# Reshaping a minibinder for a RiboL-PSP-HEPN protein

The starting design is a 75-residue minibinder that lays two helices against a RiboL-PSP-HEPN domain-containing protein from Alphaproteobacteria.

Target: MSISSNALRHSYRARLEALARKSPSDPEEQADWAKYVSVLISGYIEQSFKEILLEFVSSHEISRLDKYISDTWPESRNMKISNIDFILRSFDLSWSEKFNRWLESKDNYKSEINSLIASRNDIAHGKEANTTNVTLRSMRYRLAISLELIDELGSIIYGGNEESLIDELAS

Starting binder: SRRRRRRQARILVAAAAIMVHFVLDADDDDDHDHHHRLRPPATDAIRTILEILEEYGDDTPDFVRELRSLLRRLQ

Computed backbone of the complex, before any changes:
Amino acid sequence: MSISSNALRHSYRARLEALARKSPSDPEEQADWAKYVSVLISGYIEQSFKEILLEFVSSHEISRLDKYISDTWPESRNMKISNIDFILRSFDLSWSEKFNRWLESKDNYKSEINSLIASRNDIAHGKEANTTNVTLRSMRYRLAISLELIDELGSIIYGGNEESLIDELAS
Amino acid sequence: SRRRRRRQARILVAAAAIMVHFVLDADDDDDHDHHHRLRPPATDAIRTILEILEEYGDDTPDFVRELRSLLRRLQ
Repeated sequence: MSISSNALRHSYRARLEALARKSPSDPEEQADWAKYVSVLISGYIEQSFKEILLEFVSSHEISRLDKYISDTWPESRNMKISNIDFILRSFDLSWSEKFNRWLESKDNYKSEINSLIASRNDIAHGKEANTTNVTLRSMRYRLAISLELIDELGSIIYGGNEESLIDELAS
Repeated sequence: SRRRRRRQARILVAAAAIMVHFVLDADDDDDHDHHHRLRPPATDAIRTILEILEEYGDDTPDFVRELRSLLRRLQ
């Protein structure tokens, strides 16, 4: 098992932080920019969570499974909180319990992530009347929350993986 | 070891459950053609997972039953 410093999510994070700091001078361009980066933040959540899960699965060295999961894992799915929680429960109920305790400790994180995903869907479908609340300020706040979300998911999942590896070596 | 095989079996069943969940979740996506195209590959992937799990023998009969139940949901 490897928590690789070369993981793609680290470079994606760095790019998002750089993009989010930009402020186009024109208000219409600011709104367009906020929508663009919001879509990228949604993709960051999806790809980073998938990457962490595949690292976990691969660390258990199950013959043939890593290739099948990598090839067949649901592409680009809306990672609203309920879907994240379902995936965690599927692997280990304690992952879900830790995740929900973390969410309860944070003001509005669940609603902000779910709103980010809803905005991404509205942007993709051209529902411009539904995206007027996507601003540079809301985008930057949601990026910060999303970075914490991925860090927490990694902590939950890698903590479980480390325990599993230690148990295997002890046997 | 039995513990290792049962841990791996949980991972196999989790992968299958996730595939079933997203194939059947039509309310989350406007692309209905995409969902129809996912059923045959998901069925094939779950059958492959079942073959892997069956190699674990008597350590995992409960997980085999769970996986067969998941496969029925795609039918």

On binder helix 1, I11, L12, A14, A15, I18 and F22 cover a largely hydrophobic target surface that includes F56, I62, L65, I69, W73, I87 and F91. From helix 2, T48 rests against target Y68 and E55 forms a salt bridge with target R64.

Nothing here is measured: the structures are computed, and each swap's effect is inferred from how a prediction model rates the interface. Each step builds on the current lead, the best design so far, and is compared with it.

## Step 1: I11V, M19F, D25Q

How do I11V, M19F and D25Q on helix 1 fare?

Prediction: They are far inferior by the score and are dropped. V11 loses isoleucine's contacts with target F56 and F91, while F19 settles against target T72 and Q25 hydrogen-bonds to target N83. Underfilling at position 11 is a plausible cause, though no swap is isolated.

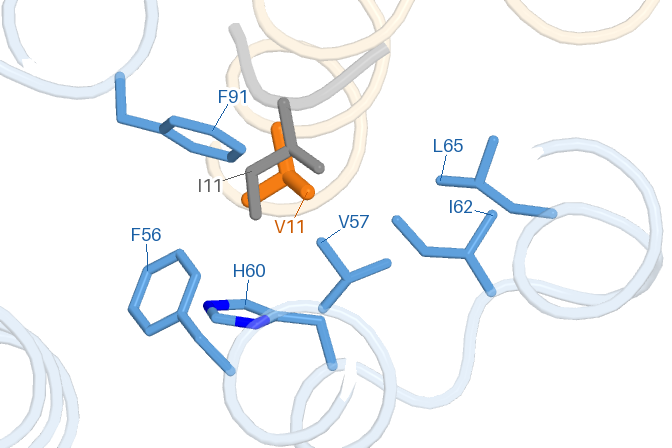
I11V beside target F56, V57, H60, I62 and F91, with the old side chain gray, the new one orange and the target's residues blue. Dashes in these pictures mark polar contacts in a single prediction; the discussion ignores those that don't recur across predictions.

## Step 2: Q8L, L12N

What if Q8L and L12N reverse the polarity of two helix 1 sites?

Prediction: The variant is predicted to bind much more weakly, so the starting design stays. Q8 had hydrogen-bonded to the backbone of target H60, and L12 had covered target L65. The variant cannot be placed reliably, so blaming the loss of either contact is conjecture.

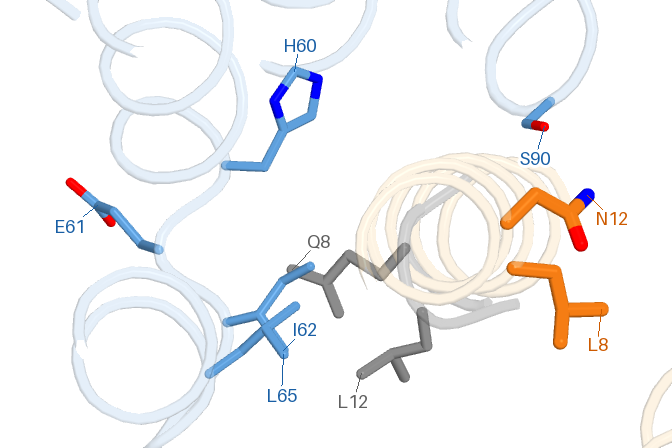
Q8L and L12N laid onto the earlier design's pose, near target H60, E61, I62 and L65.

## Step 3: A15V, D25Q, P41H

What comes of combining A15V and D25Q with P41H on helix 2?

Prediction: The set is predicted to be helpful and becomes the current lead. V15 keeps alanine's contact with target I69 and adds W73, probably filling spare hydrophobic space. Q25 hydrogen-bonds to target N83, which aspartate only grazed. Position 41 has no lasting contact either way, and the credit cannot be divided.

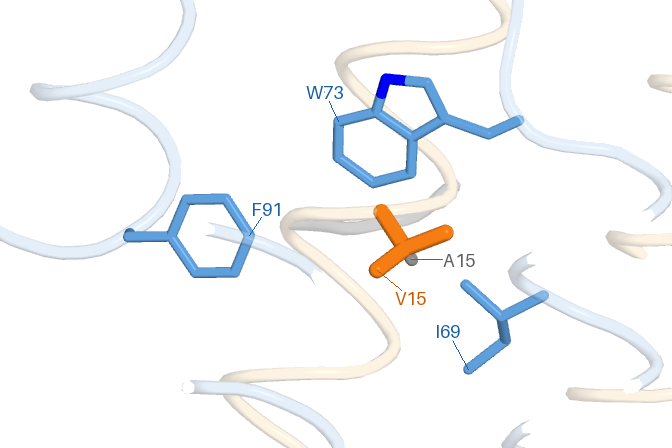
A15V among target I69, W73 and F91.

## Step 4: R10K, H34L

Do R10K and H34L, one on each helix, make a difference?

Prediction: The pair is superior by the score and is carried forward. Before and after, position 10 merely brushes target F91 and position 34 target R77; L34 also skims target E75. Elsewhere, binder R7 gains a salt bridge with target E168, and binder V15 reaches target F91. The swapped residues' own contacts do not explain the gain.

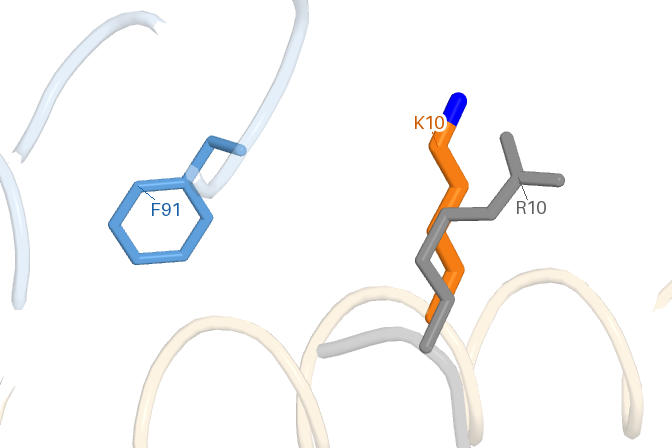
R10K next to target F91.

## Step 5: F22L, A45K

What happens when F22L removes a ring and A45K adds a charge?

Prediction: Much weaker binding is predicted, and neither is kept. F22 had spanned target P74, N83 and I87, whereas L22 meets target W73 and P74. K45 retains a backbone hydrogen bond to target Y68 but shifts its packing from there to target T72. Losing the ring's coverage may matter, as may putting charge near a hydrophobic surface.

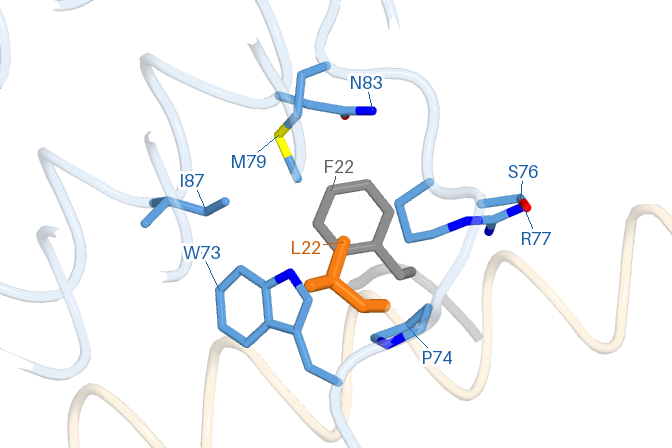
F22L with target W73, P74, N83 and I87.

## Step 6: R7M, L38Y

How does the design respond to R7M with L38Y?

Prediction: These swaps are predicted to be harmful, so the current lead stands. R7 had lain against target H60 and paired with target E168; neutral methionine forms no salt bridge and hardly reaches H60. On helix 2, Y38 meets target P74 as leucine did. Either the lost contacts or the added bulk could be responsible.

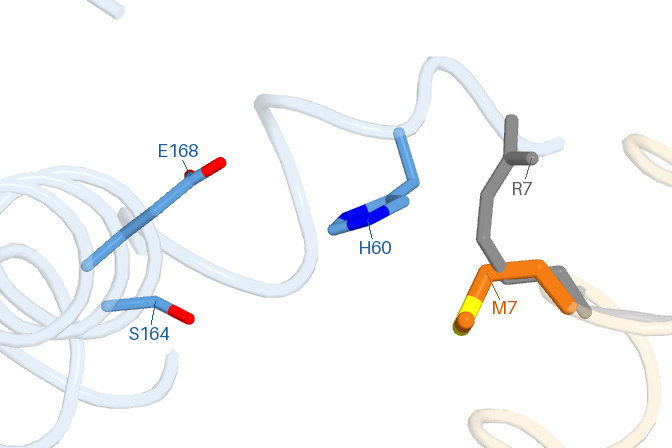
R7M near target H60, S164 and E168.

## Step 7: M19Q, Q25N

What do the amide swaps M19Q and Q25N do?

Prediction: The result is inferior by the score and is set aside. Q19 trades methionine's packing against target P74 for hydrogen bonds to target T72. N25, one carbon shorter than glutamine, loses target N83. The new bonds apparently fail to repay these losses.

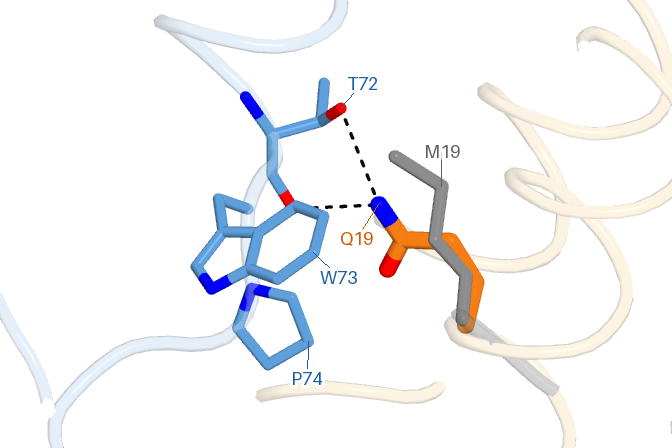
M19Q beside target T72, W73 and P74.

## Step 8: L38F, Y56E

Where do L38F and Y56E on helix 2 leave the design?

Prediction: It is predicted to bind more weakly, and both are discarded. F38 keeps target P74 and adds E75, while E56 gives up tyrosine's faint touch on target I62. Binder T48 also leaves target Y68. These contacts point to no clear cause.

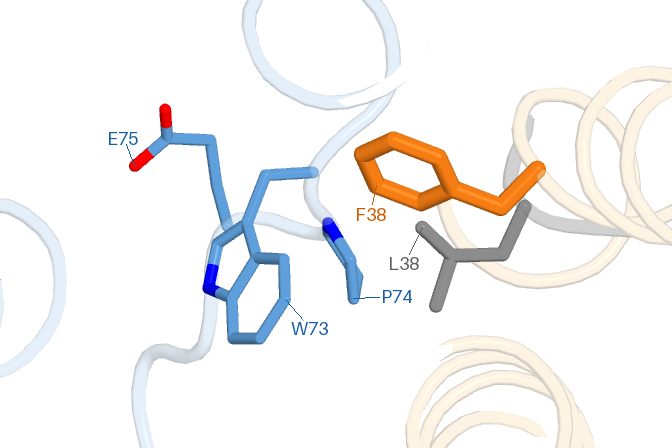
L38F with target W73, P74 and E75.

## Step 9: I11Y, I18R

What follows when I11Y and I18R replace two isoleucines on helix 1?

Prediction: The change is predicted to be very harmful and is rejected. I11 had nestled among target F56, V57, H60 and I62, and I18 among target W73, I87, S90 and F91. No trustworthy placement emerges for the variant. A bulky phenol and a charge probably suit these mostly nonpolar sites poorly.

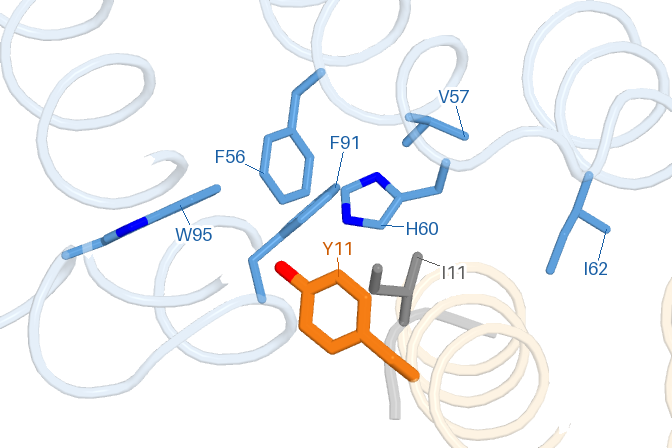
I11Y with target F56, V57, H60, I62 and F91.

## Step 10: I18W, I49G

How does enlarging one side chain with I18W and removing another with I49G turn out?

Prediction: By the score it is far inferior, leaving the current lead in place. W18 keeps target W73 and I87 but exchanges S90 and F91 for L53 and P74. G49 loses isoleucine's packing against target L65, and glycine may also destabilize helix 2.

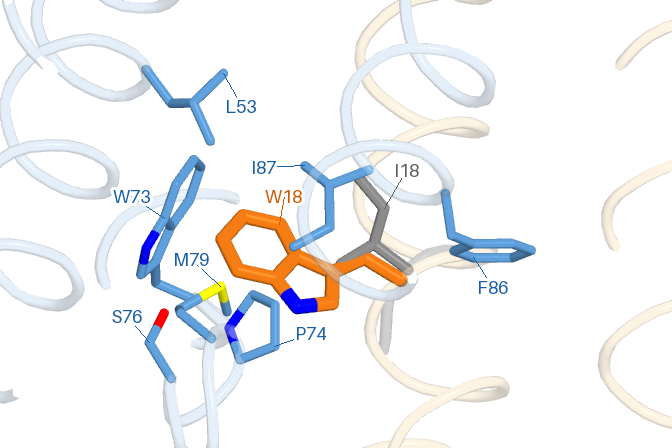
I18W among target L53, W73, P74 and I87.

## Step 11: L38R, D44P

What is the effect of L38R and D44P on helix 2?

Prediction: The variant is expected to bind far more weakly and is dropped. Position 38 loses its packing against target P74, and position 44 its backbone hydrogen bond to target Y68. Binder H21 also loses its bond to target N83. Arginine may be a poor substitute at a nonpolar contact, and proline may distort the helix.

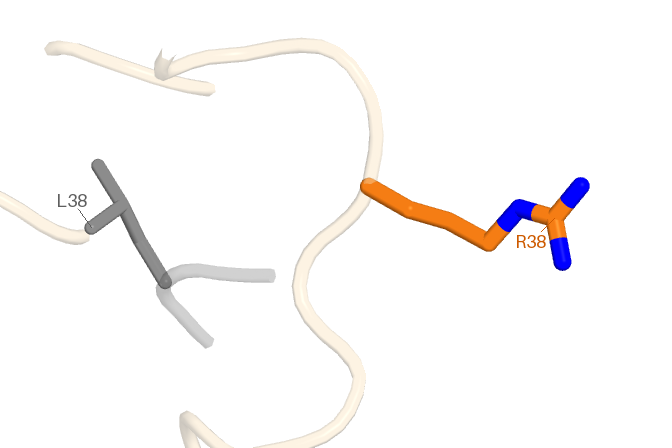
L38R with the old binder laid onto the new pose and no target residue close enough to draw.

## Step 12: L12H, D44M

How do L12H and D44M compare with the current lead?

Prediction: They are predicted to be very harmful, and neither survives. H12 still meets target I62 and L65, but its polar ring probably suits them less than leucine. M44 lacks the backbone hydrogen bond to target Y68, and binder E55 loses its salt bridge with target R64.

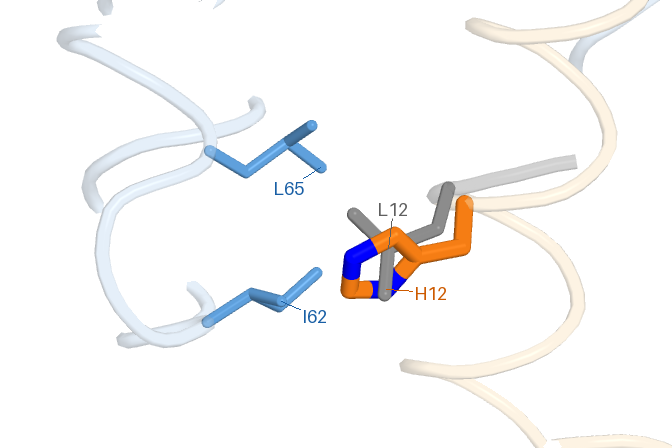
L12H beside target I62 and L65.

## Step 13: I18F, I52W

What if I18F and I52W add an aromatic side chain to each helix?

Prediction: This design is far inferior by the score and is not kept. F18 gains target I69 and F86 but loses S90, while W52, like isoleucine, only skims the surface around target R64 and L65. Binder R7 loses its salt bridge with target E168. The extra bulk may disturb how the helices sit.

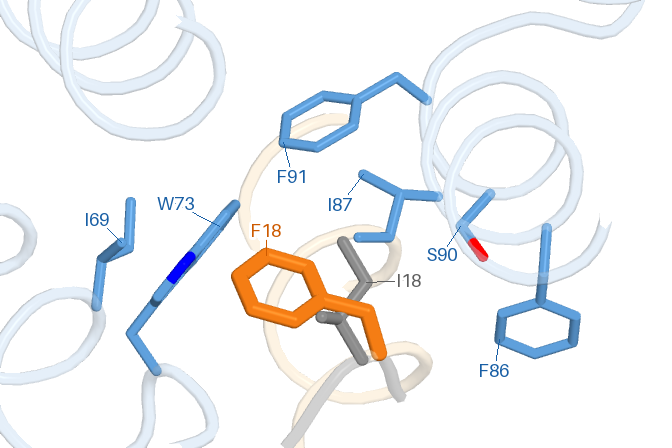
I18F among target I69, W73, F86, I87 and F91.

## Step 14: M19F, A45L

What does M19F do when paired with A45L?

Prediction: The design is predicted to bind more tightly and becomes the current lead. F19 extends methionine's contact with target P74 to T72 and W73. L45 spans target L65, Y68 and I69, where alanine met only Y68, and binder H41 gains a backbone hydrogen bond to that tyrosine as position 45 loses one. Broader hydrophobic coverage is the likely benefit. M19F's presence here also strengthens the suspicion against I11V in step 1.

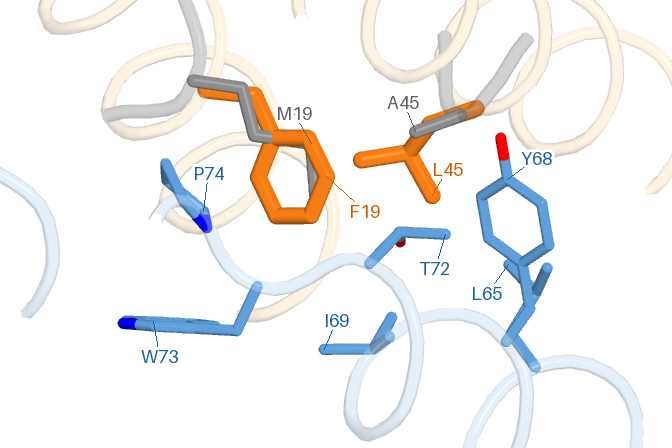
M19F and A45L with target L65, Y68, I69, T72, W73 and P74.

## Step 15: Q8M, Q25T

What results from replacing two glutamines through Q8M and Q25T?

Prediction: Weaker binding is predicted, so both glutamines stay. M8 still lies against target I62 but loses the hydrogen bonds to the backbone of target H60 and E61. The shorter T25 no longer bonds to target N83. These polar losses plausibly explain the decline.

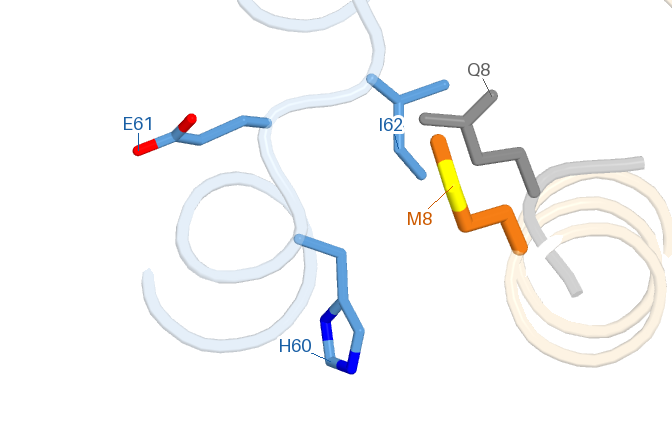
Q8M beside target H60, E61 and I62.

## Step 16: K10R, I11L

How do the conservative swaps K10R and I11L fare?

Prediction: They are predicted to be harmless but bring no clear gain, so the current lead stays. L11 retains target F56, V57 and H60 and exchanges I62 for F91, suggesting that an equally large aliphatic group serves about as well. R10 has no lasting contact, and lysine had hardly any.

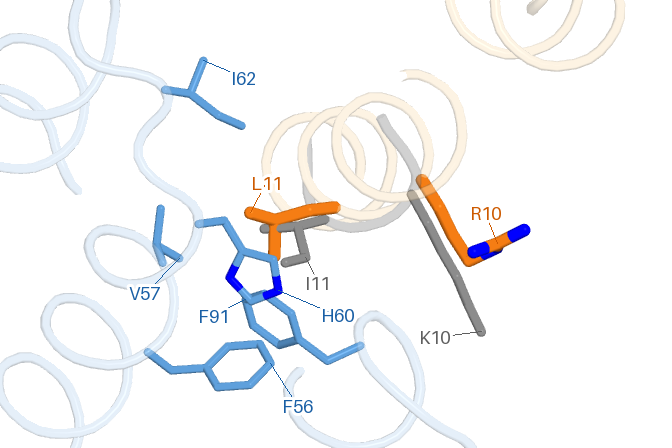
I11L and K10R with target F56, V57, H60, I62 and F91.

## The final design

The best design comes from step 14 and carries R10K, A15V, M19F, D25Q, H34L, P41H and A45L. It is far superior to the start by the score, and its interface is modelled with confidence.

Final binder: SRRRRRRQAKILVAVAAIFVHFVLQADDDDDHDLHHRLRPHATDLIRTILEILEEYGDDTPDFVRELRSLLRRLQ

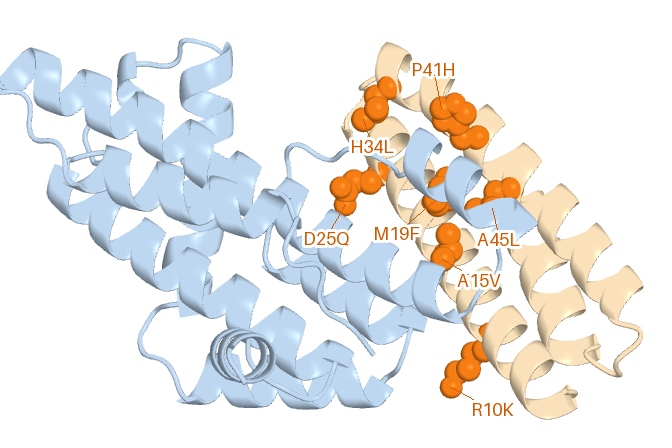
The whole final complex, with the target pale blue, the binder pale orange and side chains that differ from the start as orange spheres.

## What this target wants

The predictions favor a hydrophobic face of well-matched size on binder helix 1: isoleucine or leucine at 11 reaching target F56, leucine at 12 against target I62 and L65, and valine at 15 and isoleucine at 18 against target W73 and F91. Phenylalanines at 19 and 22 cover the region around target P74. On helix 2, they favor leucine at 38, also against target P74, and at 45, across target L65, Y68 and I69.

Around this core, the favored design has binder Q8 hydrogen-bonding to the backbone of target H60 and E61, binder H21 and Q25 bonding to target N83, and binder E51 and E55 pairing with target R64.

The predictions discourage shrinking binder positions 11, 22 or 25, putting polar groups at 12 or 19, placing rings or charge at 18 or 38, replacing R7, Q8 or D44 with nonpolar residues, and adding glycine or proline to helix 2. Because every step combines swaps, each single-position preference remains an inference.